# Editing a nanobody against a Cannabis sativa beta-glucosidase

The target was a beta-glucosidase from Cannabis sativa, possibly a single domain of the enzyme. Its site combined helices, strands and a loop, with hydrophobic side chains lying among charged ones. All structures and effects described here come from prediction, and real binding may differ.

Target sequence: MKETCFEKFGEKVKHWITFNEPHIFSTQGYDLGLEAPGRCTFCKAGSSATEPYIVAHNLLLSHATAANIYTKNYKPKQKGSIGISLDVTWYEPASNSTADVEATKRAQDFQLGWFLDPLIFGDYPKSMKERVKKRLPVFSKFEASLVKGSLDFVGINHYTTYYAWNRTVALNDTLQDSGALTIRK

Starting nanobody: QVQLVESGGGLVQAGGSLRLACIASGRTSSLEIMAWFRQAPGKEREFVAAIILSIGAAYYGESVKGRFTISRDNAKNTVYLQMNRLKPEDTAVYFCAALKTFSARFIRPDYLDFWGQGTQVTVSS

Structure prediction before any mutation:
């Protein structure tokens, strides 16, 4: 599908965006169940413990594949650019305590770093790897090289700022995995 | 038309701290990313840290993660690098760099648009 679009529209479209707000898609569709396809642990179907991470991983690989095809086969002639658009929620610590400062970094990792760290470094944030463990998909060496630097630009859709603080919980969803509680500032 | 000026380098004992500053001047409203790189004698330029100016997100090279902190003051067009628990291996010329386009390739020196002249950091054992 994406390669057909590059062929048909590439002389007219000069700036491609592979996905818009993949964090929202992964979390609202598969963690919270608030948007299509409406999946979550307590919904009619789905698992908030695993599916948001699987969906996000597939989105990153799909993006990288499309970007690689475009850069190799179409960009030299069409002279365009390809990127991704990310939603960003910003977090500030609720207190100066070390625990809350660290929780704020984890909250940012589970929101922004989840998609941006693979694009910069070829791997997920360490905080996600440590807390999600085996439920977090792993990039092979080839996949990491494909994802790393797989774009010309990143679009930023910046929303509101939240306060974050440390908490310990037993539930397995993306918010609970971060170990951070948040509230709108 | 962007000029970058580093300051705060010097000699410090192992385990010590230094704070570098980079002041941007000129057409600074076009900048999306500011970064620190370093170069030891006979070595290639190594990514140290970067900050996305619009949102404040910070990224670090593996060798400095947990020890260095990059921060910004957009009102002063200034970026800081707080370097803690310094090691002799951190001895290098530290360069400020900037990029007009938010690209995920900012860790590669050849993608940066503007560079400062550098400031020497020497960590004695």
């Amino acid at each position: 599908m994406k390669e057909t679009c590059f062929e048909k529209f590439g002389e007219k479209v000069k700036h491609w965006i592979t996905f818009n707000e993949p964090h929202i898609f992964s979390t609202q569709g598969y963690d919270l169940g608030l948007e299509a396809p409406g999946r979550c642990t307590f919904c009619k179907a789905g698992s908030s413990a695993t599916e948001p991470y699987i969906v996000a991983h597939n989105l990153l690989l799909s993006h990288a594949t499309a970007a690689n095809i475009y850069t190799k086969n179409y960009k030299p002639k069409q002279k365009g650019s390809i990127g991704i658009s990310l939603d960003v929620t910003w977090y500030e610590p609720a207190s100066n305590s070390t625990a809350d400062v660290e929780a704020t970094k984890r909250a940012q990792d589970f929101q922004l770093g989840w998609f941006l760290d693979p694009l910069i470094f070829g791997d997920y944030p360490k905080s996600m790897k440590e807390r999600v463990k085996k439920r977090l998909p792993v990039f092979s060496k080839f996949e990491a090289s494909l994802v790393k630097g797989s774009l010309d630009f990143v679009g930023i859709n910046h929303y509101t700022t939240y306060y974050a603080w440390n908490r310990t919980v037993a539930l397995n969803d993306t918010l609970q995995d971060s170990g951070a509680l948040t509230i709108r500032k | 038309q962007v000029q970058l000026v580093e300051s705060g380098g010097g000699l410090v004992q192992a385990g010590g701290s230094l704070r570098l500053a980079c002041i941007a001047s000129g057409r600074t409203s076009s900048l999306e990313i500011m970064a620190w790189f370093r170069q030891a004698p006979g070595k290639e330029r190594e990514f140290v840290a970067a900050i996305i100016l619009s949102i404040g997100a910070a990224y670090y090279g593996e060798s400095v993660k947990g020890r260095f902190t990059i921060s910004r003051d957009n009102a002063k067009n200034t970026v800081y690098l707080q370097m803690n628990r310094l090691k002799p291996e951190d001895t290098a010329v530290y360069f400020c760099a900037a990029l007009k386009t938010f690209s995920a390739r900012f860790i590669r020196p050849d993608y940066l648009d503007f560079w400062g002249q550098g400031t020497q950091v020497t960590v004695s054992s």

Numbering is sequential along each chain, with no antibody scheme applied. In the starting model, the binder's CDR3 lay against target L116, L119, I120 and F121 on the helical side of the site, the G149 to D152 loop, and strand residues F153, V154 and I156. CDR2 reached target V88, W90 and H158 and shared the helical patch, where framework F47 also met target F121. Each round edited the current lead and was compared with it.

## Round 1: I107L

I107L, in CDR3, was computed to be favorable and became the current lead. Leucine packed against target I120 and F121, just as isoleucine had, so the local contacts did not explain the gain. Elsewhere, binder I55 picked up packing and a backbone hydrogen bond with target W90, suggesting that the nanobody had settled a little differently.

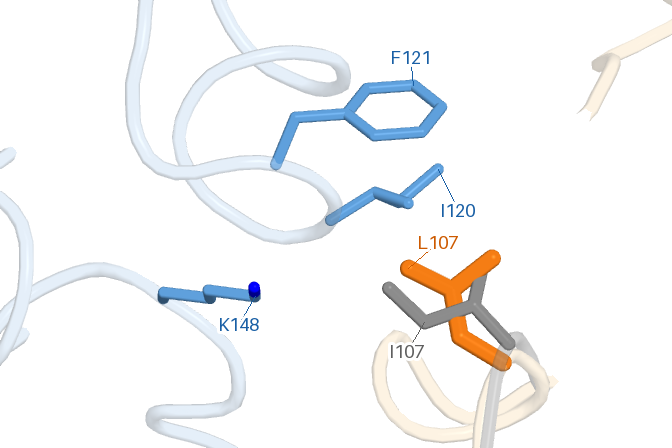
I107L near target I120, F121 and K148, with the old side chain gray, the new one orange and target residues blue. These views use one predicted model apiece and draw its polar contacts as dashes; the discussion ignores those that don't recur across predictions.

## Round 2: Y59D and R105M

With Y59D in CDR2 and R105M in CDR3, computed binding went down sharply, and the pair was dropped. The variant could not be placed reliably. Binder Y59 had covered target L116, I120 and F121, while R105 had made a salt bridge with target D152 and hydrogen bonds to the loop backbone. Aspartate offers little to a hydrophobic patch and methionine cannot form a salt bridge, so either could have been responsible.

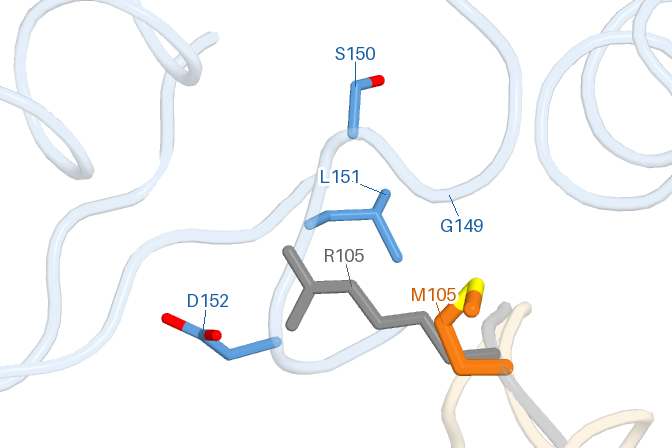
R105M laid onto the earlier pose, beside target G149, S150, L151 and D152.

## Round 3: S103A

S103A was computed to be strongly unfavorable and was discarded. This CDR3 serine had only grazed target L151, D152 and F153, yet removing its hydroxyl left the binding mode uncertain. Such light contacts did not account for so large an effect, although the hydroxyl may have helped shape CDR3.

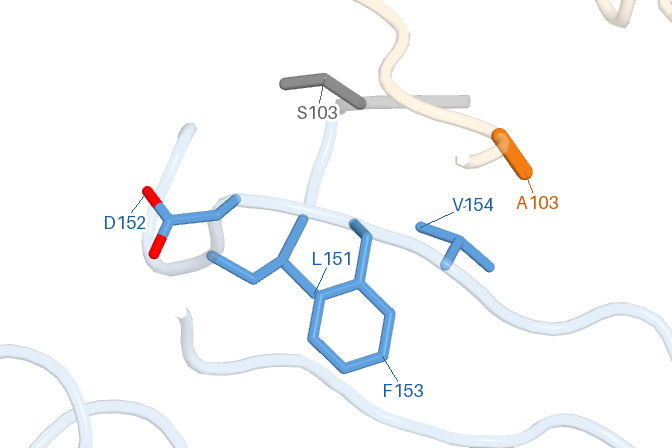
S103A overlaid on the earlier pose, with target L151, D152, F153 and V154.

## Round 4: T101R

Computed binding held about level with T101R, and the current lead kept its threonine. Arginine preserved this CDR3 position's packing on target F153 and added hydrogen bonds to target H15 and S81. The cost of desolvating and ordering a long, flexible side chain may have offset them.

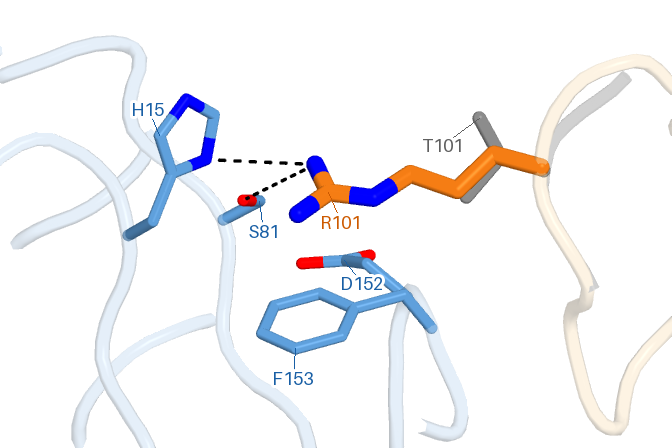
T101R with target H15, S81, D152 and F153.

## Round 5: I55V and F102E

Pairing I55V in CDR2 with F102E in CDR3 sent computed binding far down, and neither was kept. No dependable model of the complex emerged. Binder F102 had packed on target L116, V154 and I156, with a main-chain hydrogen bond to V154. A carboxylate among those nonpolar groups is the likelier culprit, but shortening I55 against target W90 and H158 could also have contributed.

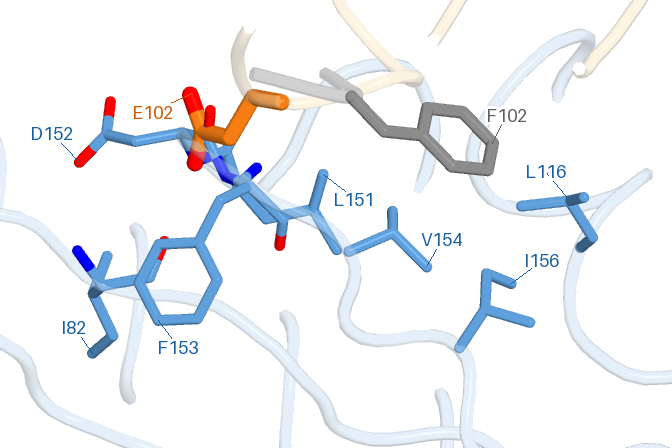
F102E laid onto the earlier pose, near target L116, F153, V154 and I156.

## Round 6: R105Q

R105Q was computed to be unfavorable, so arginine stayed. Glutamine still hydrogen-bonded to the backbone of target G149 and L151 and packed on G149, but it lost the salt bridge to D152 and the packing on L151. Those interactions apparently outweighed any repulsion between the arginine and nearby target K75.

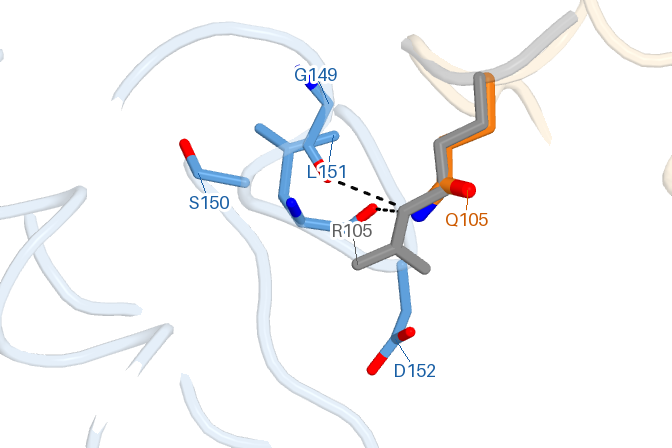
R105Q beside target G149, S150, L151 and D152.

## Round 7: S54Q

S54Q made little difference to computed binding and was not adopted. The CDR2 serine had no consistent contact with the target, and the longer glutamine only brushed target I156 and H158, as might be expected at the rim of an interface.

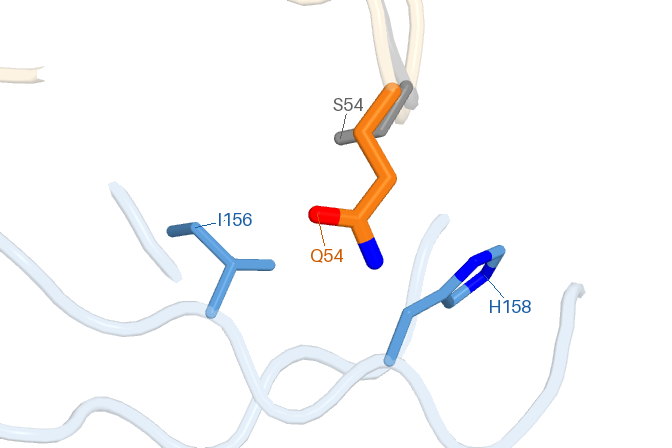
S54Q near target I156 and H158.

## Round 8: I52F and G56R

Computed binding went down with the CDR2 pair I52F and G56R, leaving the current lead in place. Phenylalanine packed on target L116, which isoleucine had hardly reached, while arginine remained as marginal to target W90 as glycine had been. Binder I55, however, lost its packing on W90. The added bulk or the loss of a flexible glycine may have shifted the loop.

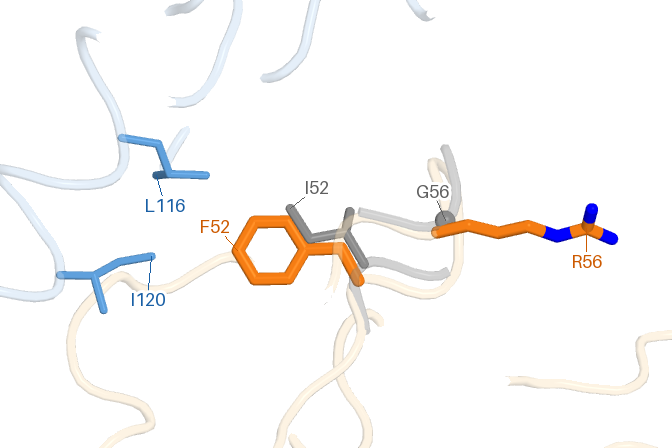
I52F and G56R, with target L116 and I120.

## Round 9: S103T and A104P

Together, S103T and A104P were computed to be favorable, and both entered the current lead. Threonine hydrogen-bonded to the backbone of target D152, where serine had made only glancing contact. Proline kept alanine's packing on target L119, I120 and L151 and extended it to F153 and V154, plausibly filling the hollow while stiffening CDR3. Binder T101 lost its packing on target F153, and R105 its packing on L151. This round alone could not divide the credit.

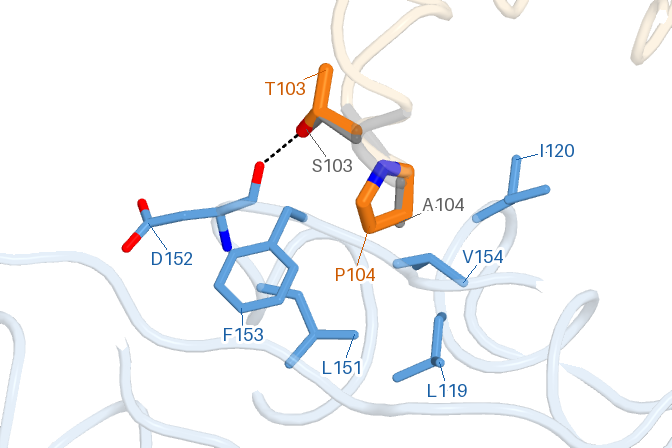
S103T and A104P with target L119, I120, L151, D152, F153 and V154.

## Round 10: I55D

I55D caused a steep drop in computed binding and was set aside. Isoleucine had packed on target W90 and H158, with its backbone hydrogen-bonded to W90. With aspartate, the nanobody took a different pose and formed a salt bridge to target R167. The aromatic patch probably suited a small charged side chain poorly, and the new ion pair did not compensate.

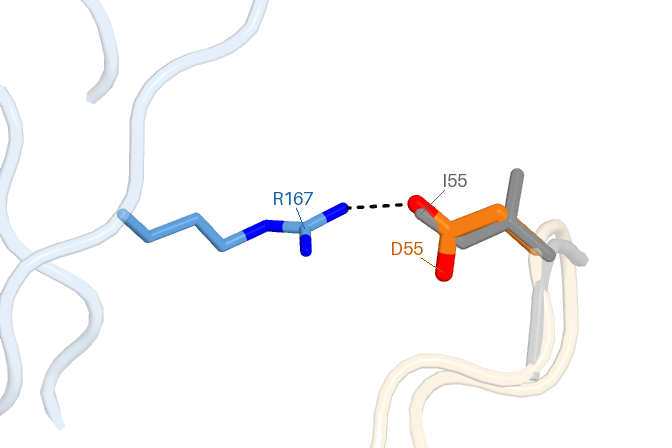
I55D beside target R167, with the old binder laid onto the new pose.

## Round 11: I52N and F102M

The combination of I52N and F102M was computed to be highly unfavorable and went no further. Its position on the target was unresolved. Methionine is hydrophobic, but may not reproduce a rigid ring's fit against target L116, V154 and I156. Asparagine also made position 52 polar, where isoleucine had skimmed target L112 and L116, so the cause remained ambiguous.

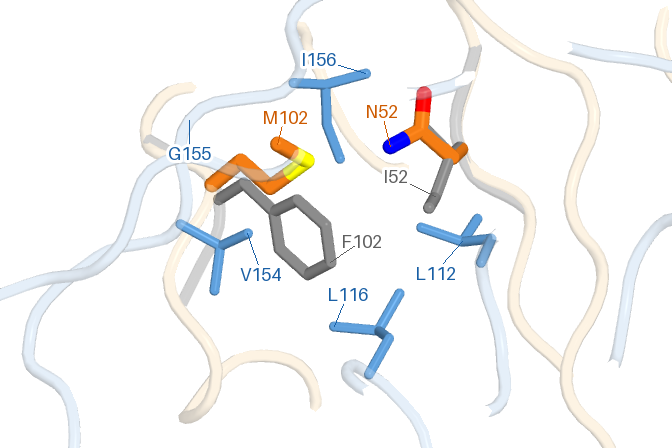
F102M and I52N overlaid on the earlier pose, with target L112, L116, V154 and I156.

## Round 12: Y59R

Computed binding went up with Y59R, which joined the current lead. Arginine gave up tyrosine's packing on target L116 and I120, kept that on F121, and both packed against D117 and formed a salt bridge with it. It seemed well matched to this boundary, offering an aliphatic stem to the ring and a positive tip to the acid. That same acid may have repelled the aspartate tried in round 2.

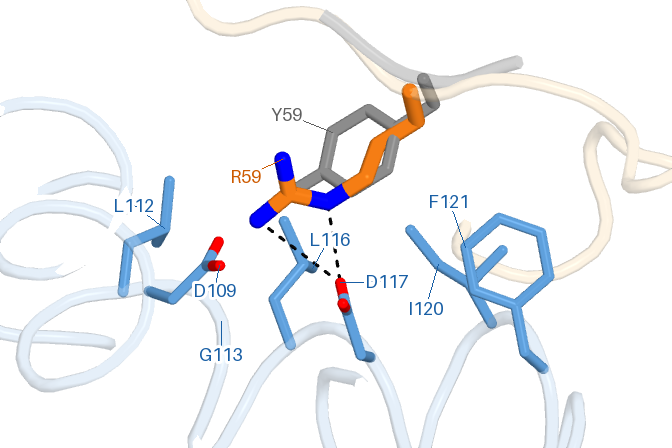
Y59R with target L116, D117, I120 and F121.

## Round 13: I55L

I55L was computed to be roughly neutral, and isoleucine was retained. Leucine maintained the packing on target W90 and H158 and the backbone hydrogen bond to W90, and also reached target V88 and I156. The patch seemed to accept either isomer without rewarding the wider contact.

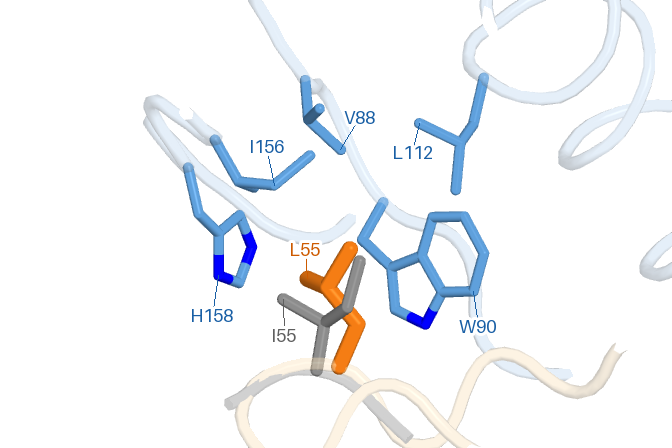
I55L among target V88, W90, I156 and H158.

## Round 14: R105Q

On the updated lead, R105Q again lowered computed binding and was left out. Glutamine still packed on target G149, but traded arginine's hydrogen bonds to the G149 and S150 backbone for one to L151, and the D152 salt bridge disappeared. Binder P104 also lost its packing on target F153, suggesting that arginine helped seat its neighbor.

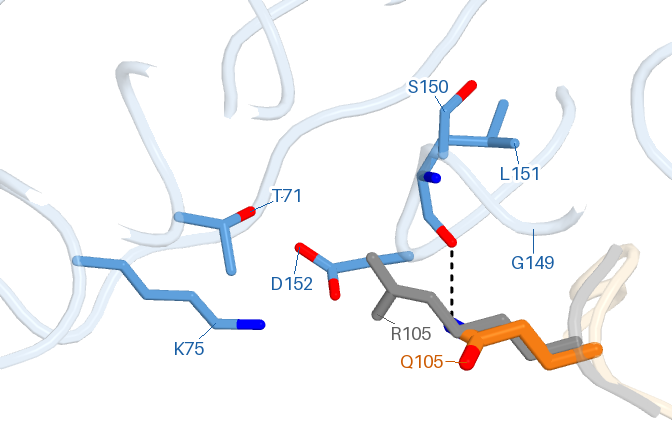
R105Q with target K75, G149, S150, L151 and D152.

## Round 15: I55L and R105W

Computed binding went down a long way when I55L was combined with R105W, and the current lead stood. Leucine packed on target V88, W90 and H158 and kept the backbone hydrogen bond. Tryptophan packed on target G149 and hydrogen-bonded to the L151 backbone, but could not replace the D152 salt bridge, and binder P104 lost its packing on target F153 and V154. Since I55L alone had been neutral, tryptophan was the probable cause.

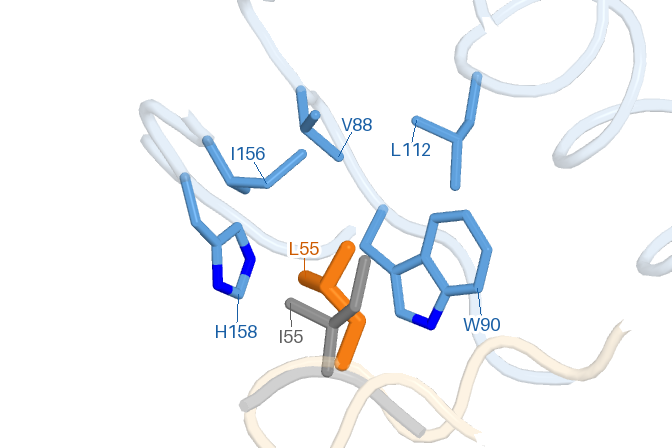
I55L beside target V88, W90, L112, I156 and H158.

## Round 16: T103I

T103I was computed to be very unfavorable and was not carried forward. Isoleucine is branched like threonine but lacks a hydroxyl to bond with the backbone of target D152, and no reliable placement was found. Together with S103A, this suggested that the position needs a hydroxyl, since both smaller and larger nonpolar side chains fared badly.

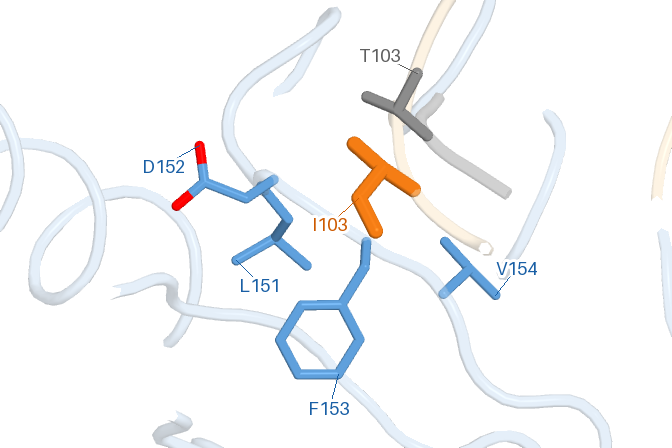
T103I laid onto the earlier pose, near target L151, D152, F153 and V154.

## Round 17: P104A

Reverting with P104A brought computed binding down, so proline remained. Alanine packed on target L119, I120 and L151 but no longer on F153 or V154. Binder T103 switched its hydrogen bond from the backbone of target D152 to L151, R105 lost its bond to target S150, and I55 gained packing on target I156. This isolated a contribution from proline, probably through both filling space and positioning its neighbors.

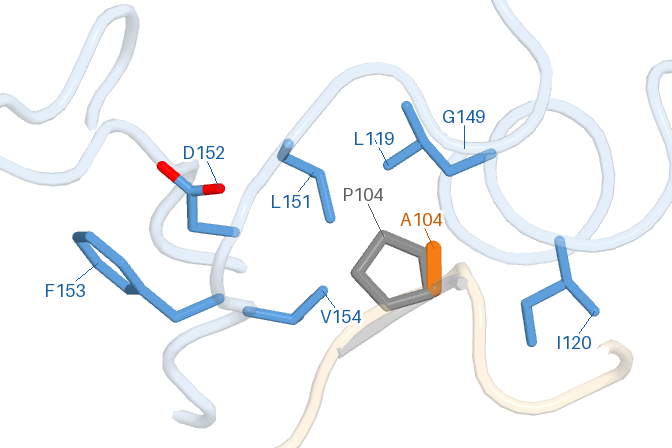
P104A with target L119, I120, L151, F153 and V154.

## Round 18: F102Y and L107A

F102Y with L107A was computed to be strongly unfavorable, and both were discarded. The complex could not be modelled with confidence. Tyrosine would bring a hydroxyl toward nonpolar target L116, V154 and I156, while alanine would remove much of the side chain covering target I120 and F121. Either could explain the loss.

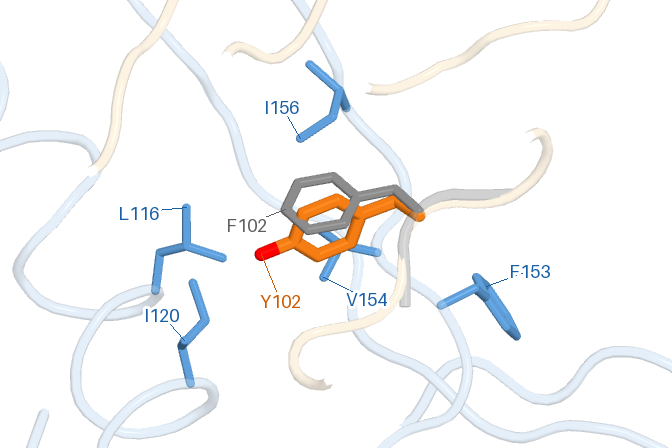
F102Y overlaid on the earlier pose, with target L116, I120, F153, V154 and I156.

## The final design

The best design carried Y59R, S103T, A104P and I107L. Its computed binding was far above that of the starting nanobody, and its interface was predicted with confidence.

Final sequence: QVQLVESGGGLVQAGGSLRLACIASGRTSSLEIMAWFRQAPGKEREFVAAIILSIGAARYGESVKGRFTISRDNAKNTVYLQMNRLKPEDTAVYFCAALKTFTPRFLRPDYLDFWGQGTQVTVSS

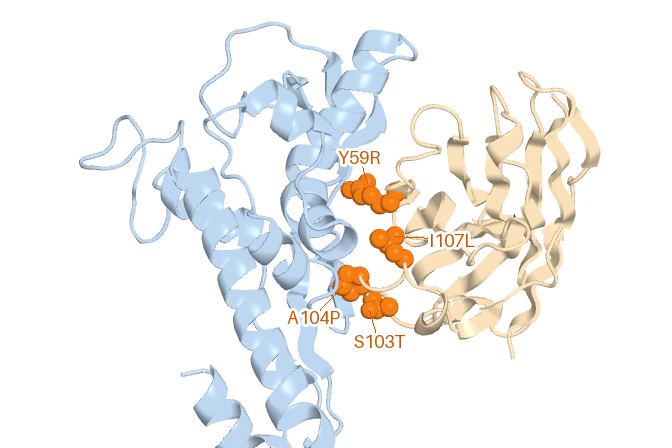
The final complex, with the target pale blue, the binder pale orange and side chains that differ from the start as orange spheres.

## What this target wants from a binder

The predictions favor a hydrophobic CDR3 core flanked by polar anchors. Binder F102 lay against target L116, V154 and I156, P104 fitted between the helix and strand, and F106 and L107 covered target I120, with L107 also on F121. Phenylalanine is the prudent choice at 102, although every replacement came with a second edit.

Around that core, the predictions favor a small hydroxyl-bearing residue at binder position 103, beside the backbone of target D152, and arginines at 105 and 59 to pair with target D152 and D117. In CDR2, isoleucine or leucine at 55 suited target W90 and H158, with binder A57 also resting on W90.

They argue against acidic residues facing the hydrophobic patches, nonpolar residues at 103, and giving up the charge at 105 or the proline at 104. Extra contacts alone, such as those from T101R and I55L, brought no computed gain.